# Editing a nanobody against an RNA 2',3'-cyclic phosphodiesterase

The target was the RNA 2',3'-cyclic phosphodiesterase of the heat-loving bacterium Aquifex aeolicus.

Target sequence: MKVVRAFVGFFTSKSINEVAERIKKEVDLKIMGKWVEPQNVHMTLQFLGDITEAQAIEVIKNLQEISKKNIPFRIKYKGLGVFPDVKRPRVLWIGVSEGANKLTNLAKEVARLNAKKGIIPKNSKNFVPHVTICRIKSYDRKTLNELLRKYRTVEFGEDEVNKIALISSTLTSVGPIYTVVEEFYLGG

The site spanned strands and loops, combining basic residues (Arg88, Arg90, Arg135, Lys137), nonpolar surfaces (Phe47, Pro84, Phe127) and the acidic Asp50.

Starting nanobody: QVQLVESGGGMVQPGGSLRLSCAASGFTFSYYDMSWVRRAPGKGPEWVSTIDSSGDYTSYADSVKGRFTISRDNAKNTLYLQMNSLKPEDTALYYCARDLGEYGWGTEFDHWGQGTQVTVSS

Structure prediction before any mutation:
Amino acid sequence: MKVVRAFVGFFTSKSINEVAERIKKEVDLKIMGKWVEPQNVHMTLQFLGDITEAQAIEVIKNLQEISKKNIPFRIKYKGLGVFPDVKRPRVLWIGVSEGANKLTNLAKEVARLNAKKGIIPKNSKNFVPHVTICRIKSYDRKTLNELLRKYRTVEFGEDEVNKIALISSTLTSVGPIYTVVEEFYLGG
Amino acid sequence: QVQLVESGGGMVQPGGSLRLSCAASGFTFSYYDMSWVRRAPGKGPEWVSTIDSSGDYTSYADSVKGRFTISRDNAKNTLYLQMNSLKPEDTALYYCARDLGEYGWGTEFDHWGQGTQVTVSS
Repeated sequence: MKVVRAFVGFFTSKSINEVAERIKKEVDLKIMGKWVEPQNVHMTLQFLGDITEAQAIEVIKNLQEISKKNIPFRIKYKGLGVFPDVKRPRVLWIGVSEGANKLTNLAKEVARLNAKKGIIPKNSKNFVPHVTICRIKSYDRKTLNELLRKYRTVEFGEDEVNKIALISSTLTSVGPIYTVVEEFYLGG
Repeated sequence: QVQLVESGGGMVQPGGSLRLSCAASGFTFSYYDMSWVRRAPGKGPEWVSTIDSSGDYTSYADSVKGRFTISRDNAKNTLYLQMNSLKPEDTALYYCARDLGEYGWGTEFDHWGQGTQVTVSS
């Protein structure tokens, strides 16, 4: 049975695509890890993990339905955060201020329709709008704390959320390659 | 069906070594970060170590750093934990966990096995 690693989401605009490189330079090796390349910067609405071709078809149908029922909206990227928490930071990410509730509602609808087709990722209950910029391997505690404090209220840019996509990933020796399987424009 | 089966636990004296293994099935192992988590008697879960999907990046809790080494063999769908210089405080049930990483949104692990018991006593 063929499977693909996939998620539902969208790629971010140029306004924030290079933030990871800027922050990487600012911390000057005091936070090390896999920093996200500009072309890979994205918002995930639902991580699907491994799905079959049949499941992908059902997700695509659901995304088409959702796109018809939703109007484009603006989001603002603001602040830095970490997962799971500051005591054990593994993922450094950019948060969302304006539009966070609309993103959350969109993610909930995606998860709800996919669940009706048996596609139920374990993480659907705790959606946090975010854009990953670094998968942290090692860090200086003072540097990370200062970085999070410095950027708490900084706005990095904005996007219009006007489409949603099923995106597959292929892991290579130089990192993931993302392929848009199918995308739909929001239009109401 | 996702399955994670831990093995390699046992009883050992302080200063000894053990190597834990975790056989994974039911998912594309090479797509996921993997972690070891332990639960000491009467305590909540404690994260021990994480290795990323490719094996290029590893991280450790301060309490085990320098003594434990996490590794993986993606061709064999197996995760390992080499535990050296064991101490009584390392006594715990050790779980292999599938790590959601950036996609967990505060829920770090979505699947783990039954665990393997490690007991360090003189």

Each step edited the template, meaning the best design so far. Residues are numbered sequentially along each chain, not by an antibody scheme. All structures and binding effects were predicted by computation, and none was measured experimentally.

## Step 1: Tyr103Trp and Trp105Tyr

In the binder's CDR3, Tyr103 lay against target Thr44 and Phe47, its backbone hydrogen-bonding to Asn123. Binder Trp105 covered a patch including target Phe127 and His130.

Exchanging them left the modelled interface essentially unchanged, so the template stayed. Trp103 kept the packing without the hydrogen bond, and Tyr105 held most of its patch. Either aromatic arrangement apparently served.

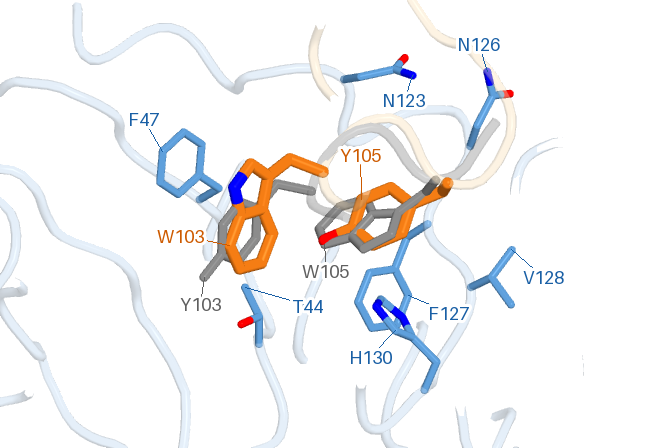
Tyr103Trp and Trp105Tyr, with old side chains gray, new ones orange, and target residues including Phe47 and Phe127 blue. Here and below, any dashes link polar atoms that lie close in one sampled model; the text follows the consensus of the predictions, so the two can differ.

## Step 2: Ser59Tyr and Gly101Asp

Ser59 in CDR2 had no lasting contact, while Gly101 grazed target Arg90 and Val91.

The modelled interface deteriorated, and the pair was dropped. Tyr59 hydrogen-bonded to the target backbone at Ile136 and Lys137, and Asp101 formed a salt bridge with Lys137. However, the binder shifted, and its Trp105 left target Phe127 and His130. The new polar contacts may have cost packing elsewhere.

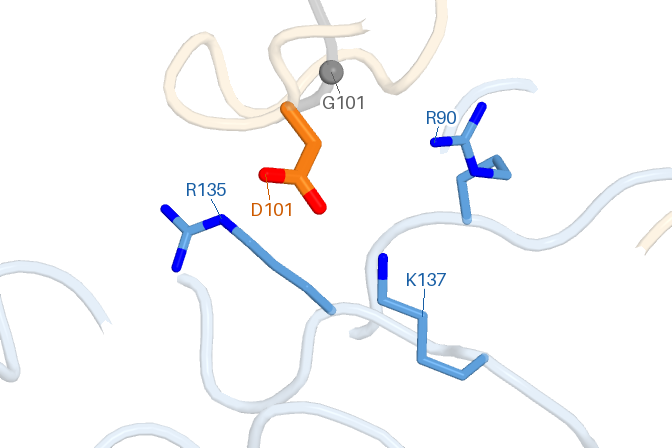
Gly101Asp beside target Arg90, Arg135 and Lys137.

## Step 3: Ser59Tyr

This step replaced only the binder's unengaged Ser59.

The modelled interface improved, and Tyr59 entered the template. In a shifted pose, it rested against target Arg90 and hydrogen-bonded to the backbone of Ile136. Tyrosine probably spanned a gap that serine could not. The comparison also implicated Gly101Asp in the previous setback.

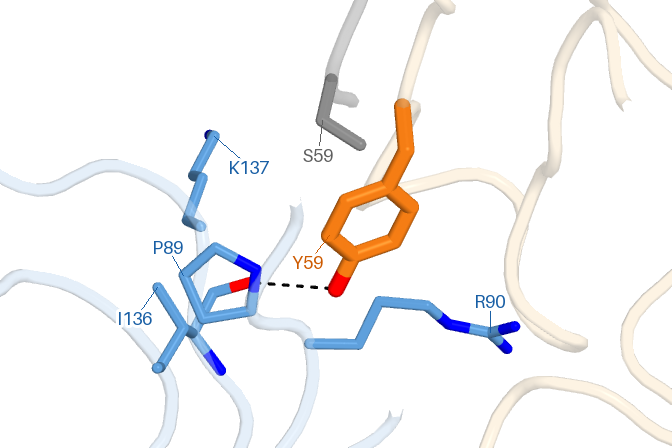
Ser59Tyr with target Pro89, Arg90, Ile136 and Lys137.

## Step 4: Phe27Arg, Tyr59Ser and Gly104Ser

Binder Tyr59 linked target Arg90 and Ile136, whereas Phe27 and Gly104 only brushed target Asp50 and Asn123, respectively.

The modelled interface deteriorated sharply, and nothing was kept. Ser104 made a backbone hydrogen bond to target Arg135, but Arg27 and Ser59 found no partners, and binder Thr28 lost target Asp50. Removing the tyrosine likely contributed, although the other edits may also have hurt.

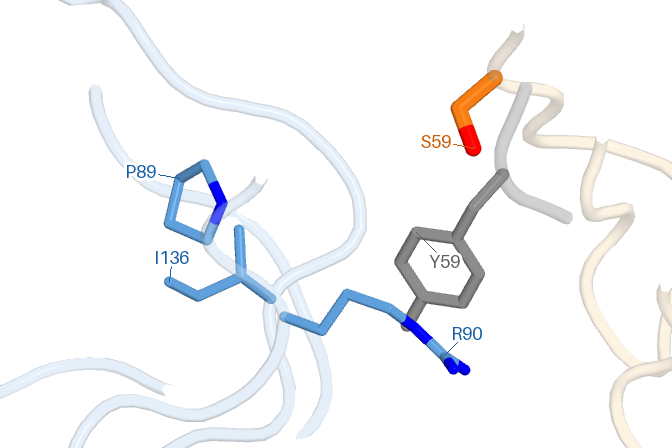
Tyr59Ser near target Pro89, Arg90 and Ile136.

## Step 5: Ser30Tyr, Tyr103Thr and Thr107Gln

Ser30 skimmed target Leu171, and Tyr103 contacted target Thr44, Phe47 and Asn123. Thr107 touched target Pro84 and hydrogen-bonded to Lys125.

These edits were discarded because the modelled interface deteriorated. As the pose moved, Thr103 met target Phe83 instead, while Tyr30 and Gln107 made only glancing contact. Losing the ring beside target Phe47 was one plausible cost.

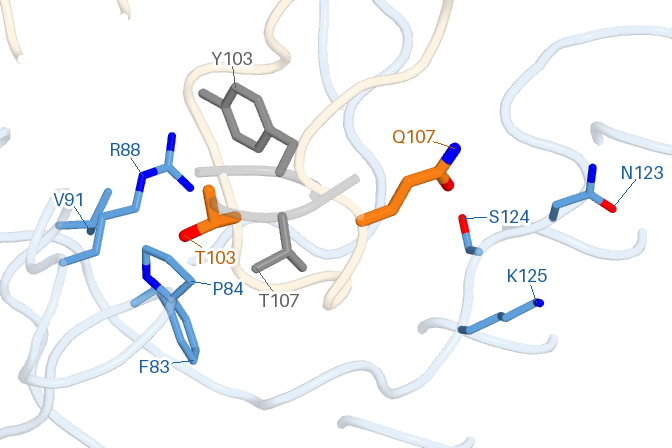
Tyr103Thr and Thr107Gln among target Phe83, Pro84, Asn123 and Lys125.

## Step 6: Asp33Tyr, Thr50Asp and Leu100Thr

Asp33 formed a salt bridge with target Arg90, which binder Thr50 also touched. Leu100 leaned on target Lys122 and Asn123.

The modelled interface held level despite a different pose, and the template remained. Tyr33 hydrogen-bonded to target Lys137, Thr100 met target Phe47, and the binder's new Asp50 paired with target Arg88 and Arg90. One acid may simply have compensated for another.

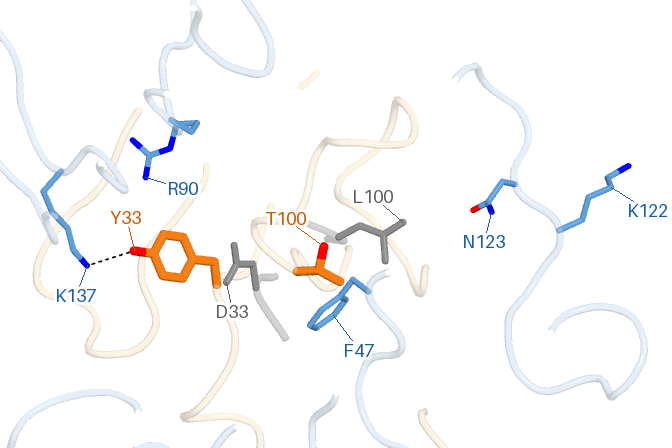
Asp33Tyr and Leu100Thr with target Phe47, Arg90, Lys122 and Lys137.

## Step 7: Leu100Ile, Gly101Ala and Glu108Asp

Leu100 contacted target Lys122 and Asn123, and Gly101 scarcely reached target Arg90. Glu108, which had lost its salt bridge to target Arg88 in step 3, lay along target Asn123 to Lys125.

A slight improvement in the modelled interface carried all three forward. Ile100 had no stable partner, but Ala101 touched target Pro84 and Asp108 paired with target Arg88. Binder Gly104 also gained a backbone hydrogen bond with target Val128. The added methyl group and recovered charge pair may both have helped.

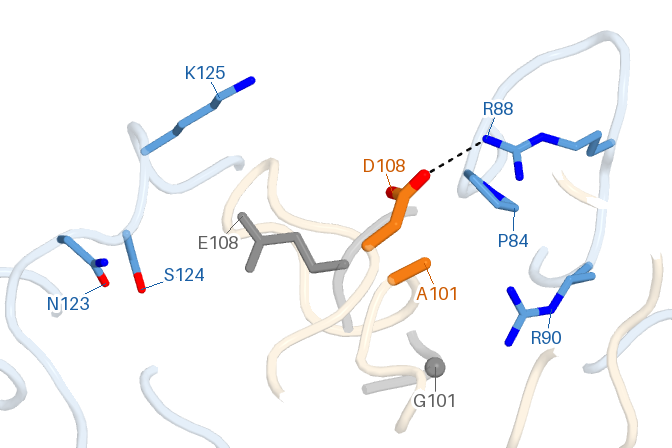
Gly101Ala and Glu108Asp with target Pro84, Arg88, Arg90 and Ser124.

## Step 8: Tyr59Trp and Ile100Met

Binder Tyr59 engaged target Arg90 and Ile136, while Ile100 remained free of lasting contacts.

The modelled interface deteriorated greatly, leaving the template as it was. Met100 reached target Phe47. Trp59 still lay against target Arg90, but the hydrogen bond to Ile136 disappeared and the pose shifted. Tryptophan's greater bulk and lack of a hydroxyl were plausible causes.

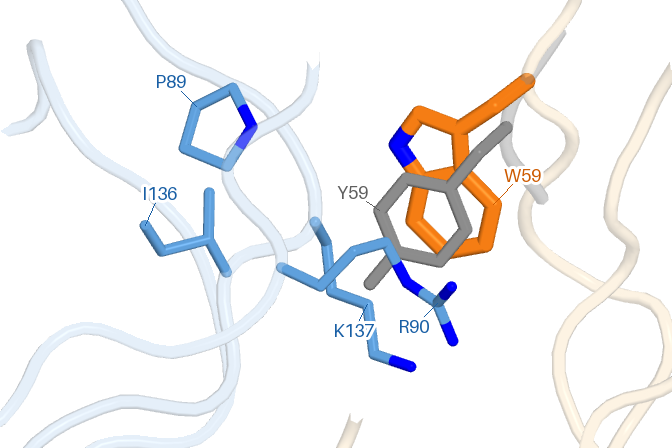
Tyr59Trp beside target Pro89, Arg90, Ile136 and Lys137.

## Step 9: Ser53Pro, Ser54Glu, Lys65Glu and Ile100Met

Ser53 lightly touched target Leu171, and the other three residues had no consistent contacts.

The modelled interface improved, making this the new template. Pro53 settled against target Leu171 and Met100 against target Phe47, while Glu54 made marginal contact and Glu65 had no steady partner. Added nonpolar packing was a likely reason, though no edit was isolated. Methionine's presence here pointed toward Trp59 as the problem in step 8.

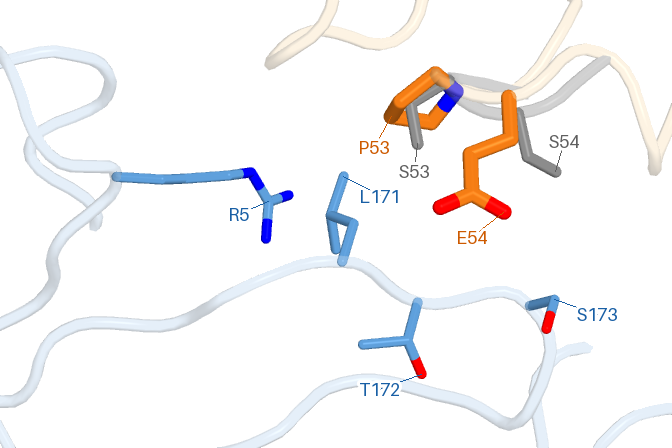
Ser53Pro and Ser54Glu near target Arg5, Leu171 and Thr172.

## Step 10: Phe27His, Tyr32Trp, Gly104Leu and Trp105Gln

Phe27 grazed target Asp50, to which Tyr32 hydrogen-bonded. Gly104 paired backbone to backbone with target Val128. Trp105 by now hydrogen-bonded to the backbone of target Leu45 and lay against Phe127 and the helical Ala107, Lys108 and Ala111.

A large deterioration of the modelled interface ruled out this set. Trp32 retained target Phe47 and Gly49 but lost Asp50, which His27 only brushed. Leu104 lost the backbone pairing, and Gln105 left the helix. Any of these losses could have mattered.

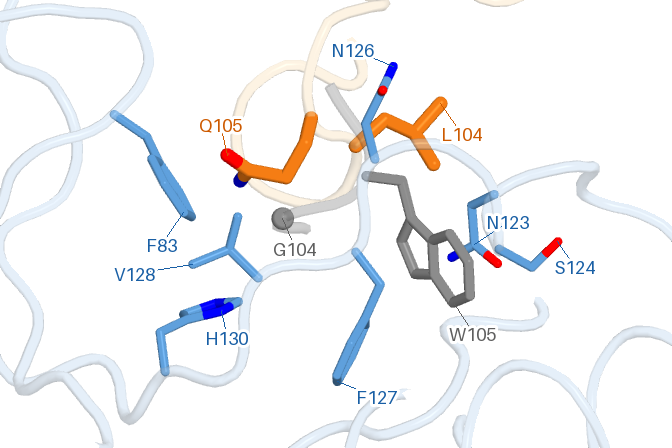
Gly104Leu and Trp105Gln with target Phe83, Asn123, Phe127 and Val128.

## Step 11: Glu54Ser, Asp56Glu, Glu65Lys and Phe109Tyr

Glu54 skimmed target Leu171 and Thr172, and Asp56 hardly reached target Lys137. Glu65 and Phe109 had no regular partners.

The modelled interface improved slightly, and all four edits were kept. Glu56 formed a salt bridge with target Lys137, Tyr109 grazed target Arg88, and the restored Ser54 and Lys65 were unengaged. Glutamate's extra methylene probably supplied useful reach, although it was not tested alone.

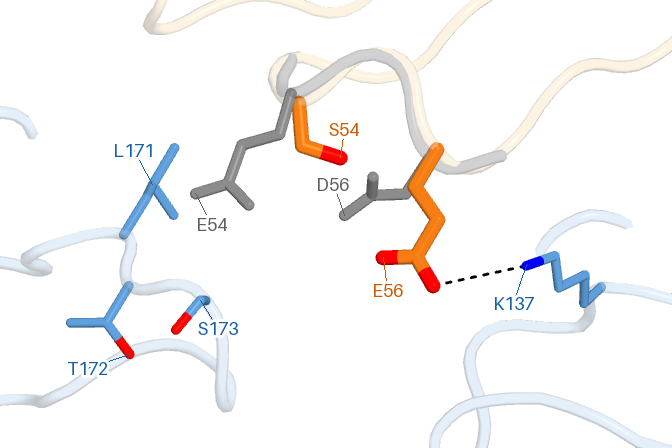
Asp56Glu and Glu54Ser with target Lys137, Leu171 and Thr172.

## Step 12: Ala101Trp and Asp108Tyr

Ala101 sat against target Pro84, and Asp108 paired with target Arg88.

Here the modelled interface deteriorated severely, and both edits were dropped. Trp101 spread over target Phe83, Pro84 and Arg90, but neutral Tyr108 could not keep the salt bridge. Binder Glu56 also lost target Lys137. Lost charge pairing, crowding by tryptophan, or both could have been responsible.

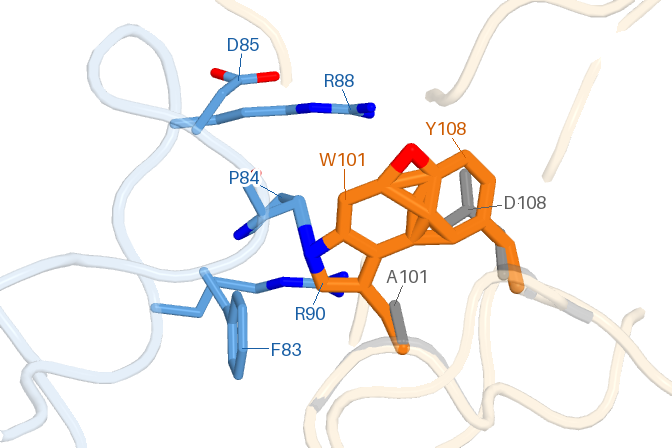
Ala101Trp and Asp108Tyr near target Phe83, Pro84, Arg88 and Arg90.

## Step 13: Trp105Ser

Binder Trp105 contacted the target's helix, Phe127 and the backbone of Leu45.

The modelled interface deteriorated slightly, so tryptophan stayed. Ser105 gave up those contacts, but its backbone and that of binder Gly106 hydrogen-bonded to target Ser124. These bonds may have partly offset the missing ring.

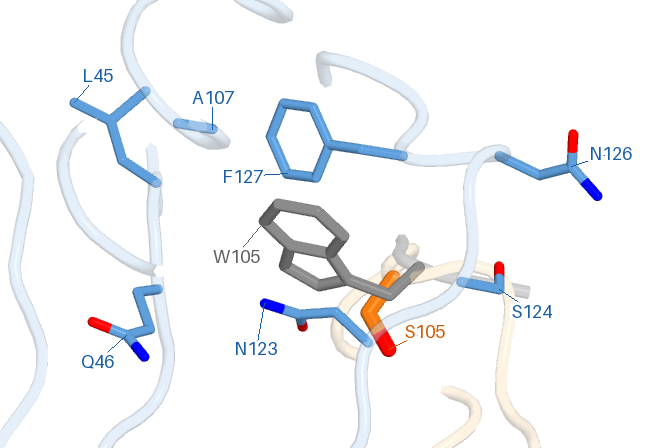
Trp105Ser with target Leu45, Ala107, Ser124 and Phe127.

## Step 14: Asp108Glu and Tyr109Phe

Asp108 held its salt bridge to target Arg88, which binder Tyr109 only brushed.

No appreciable change in the modelled interface followed, and the template was retained. Glu108 kept the salt bridge, while Phe109 made no lasting contact. Charge seemed to matter more than length at position 108, and the neighboring hydroxyl appeared dispensable.

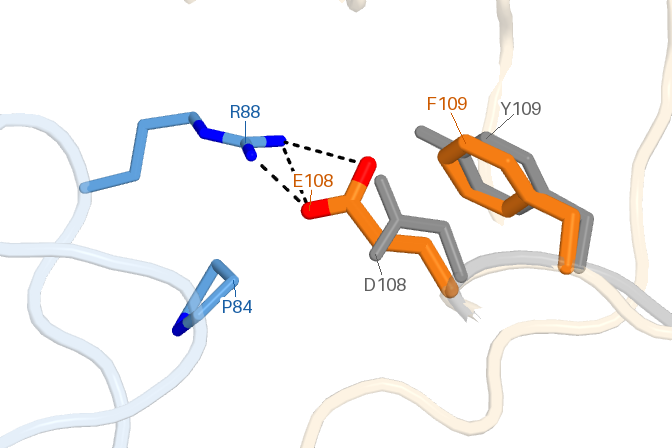
Asp108Glu and Tyr109Phe beside target Pro84 and Arg88.

## The best design and what the predictions favored

The template from step 11 was best overall, with a confidently modelled interface far improved over the start. It carried Ser53Pro, Asp56Glu, Ser59Tyr, Leu100Met, Gly101Ala, Glu108Asp and Phe109Tyr.

Final nanobody: QVQLVESGGGMVQPGGSLRLSCAASGFTFSYYDMSWVRRAPGKGPEWVSTIDPSGEYTYYADSVKGRFTISRDNAKNTLYLQMNSLKPEDTALYYCARDMAEYGWGTDYDHWGQGTQVTVSS

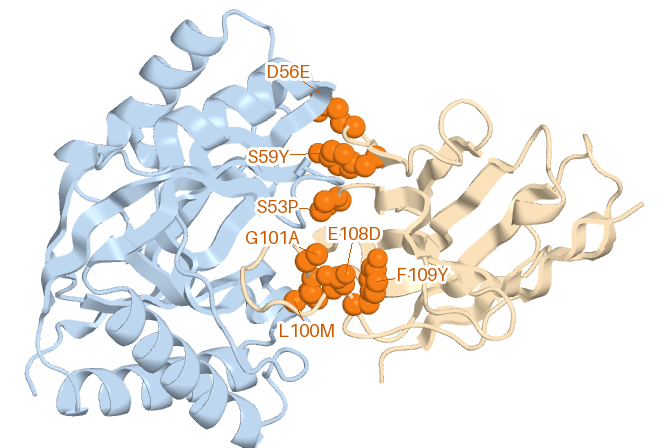
The final complex, with the target pale blue, the binder pale orange, and side chains differing from the start as orange spheres.

The predictions most clearly favored tyrosine at binder position 59, with its ring against target Arg90 and a hydrogen bond to Ile136. They also favored acids facing the basic patch: binder Glu56 at target Lys137, Asp99 and Glu102 around target Arg90 and Arg135, and either acid at position 108 for target Arg88.

In the preferred model, binder Thr28, Tyr31 and Tyr32 gathered around target Asp50. Nonpolar contacts came from Pro53 on target Leu171, Met100 and Tyr103 on target Phe47, and the small Ala101 on target Pro84. Binder Gly104 supplied backbone pairing, while Trp105 was only slightly preferred to serine.

The predictions argued against serine or tryptophan at binder position 59 and aspartate at 101. With less certainty, because the edits came in groups, they also discouraged tryptophan at 32 or 101, threonine at 103, replacing Gly104, and removing the negative charge at 108.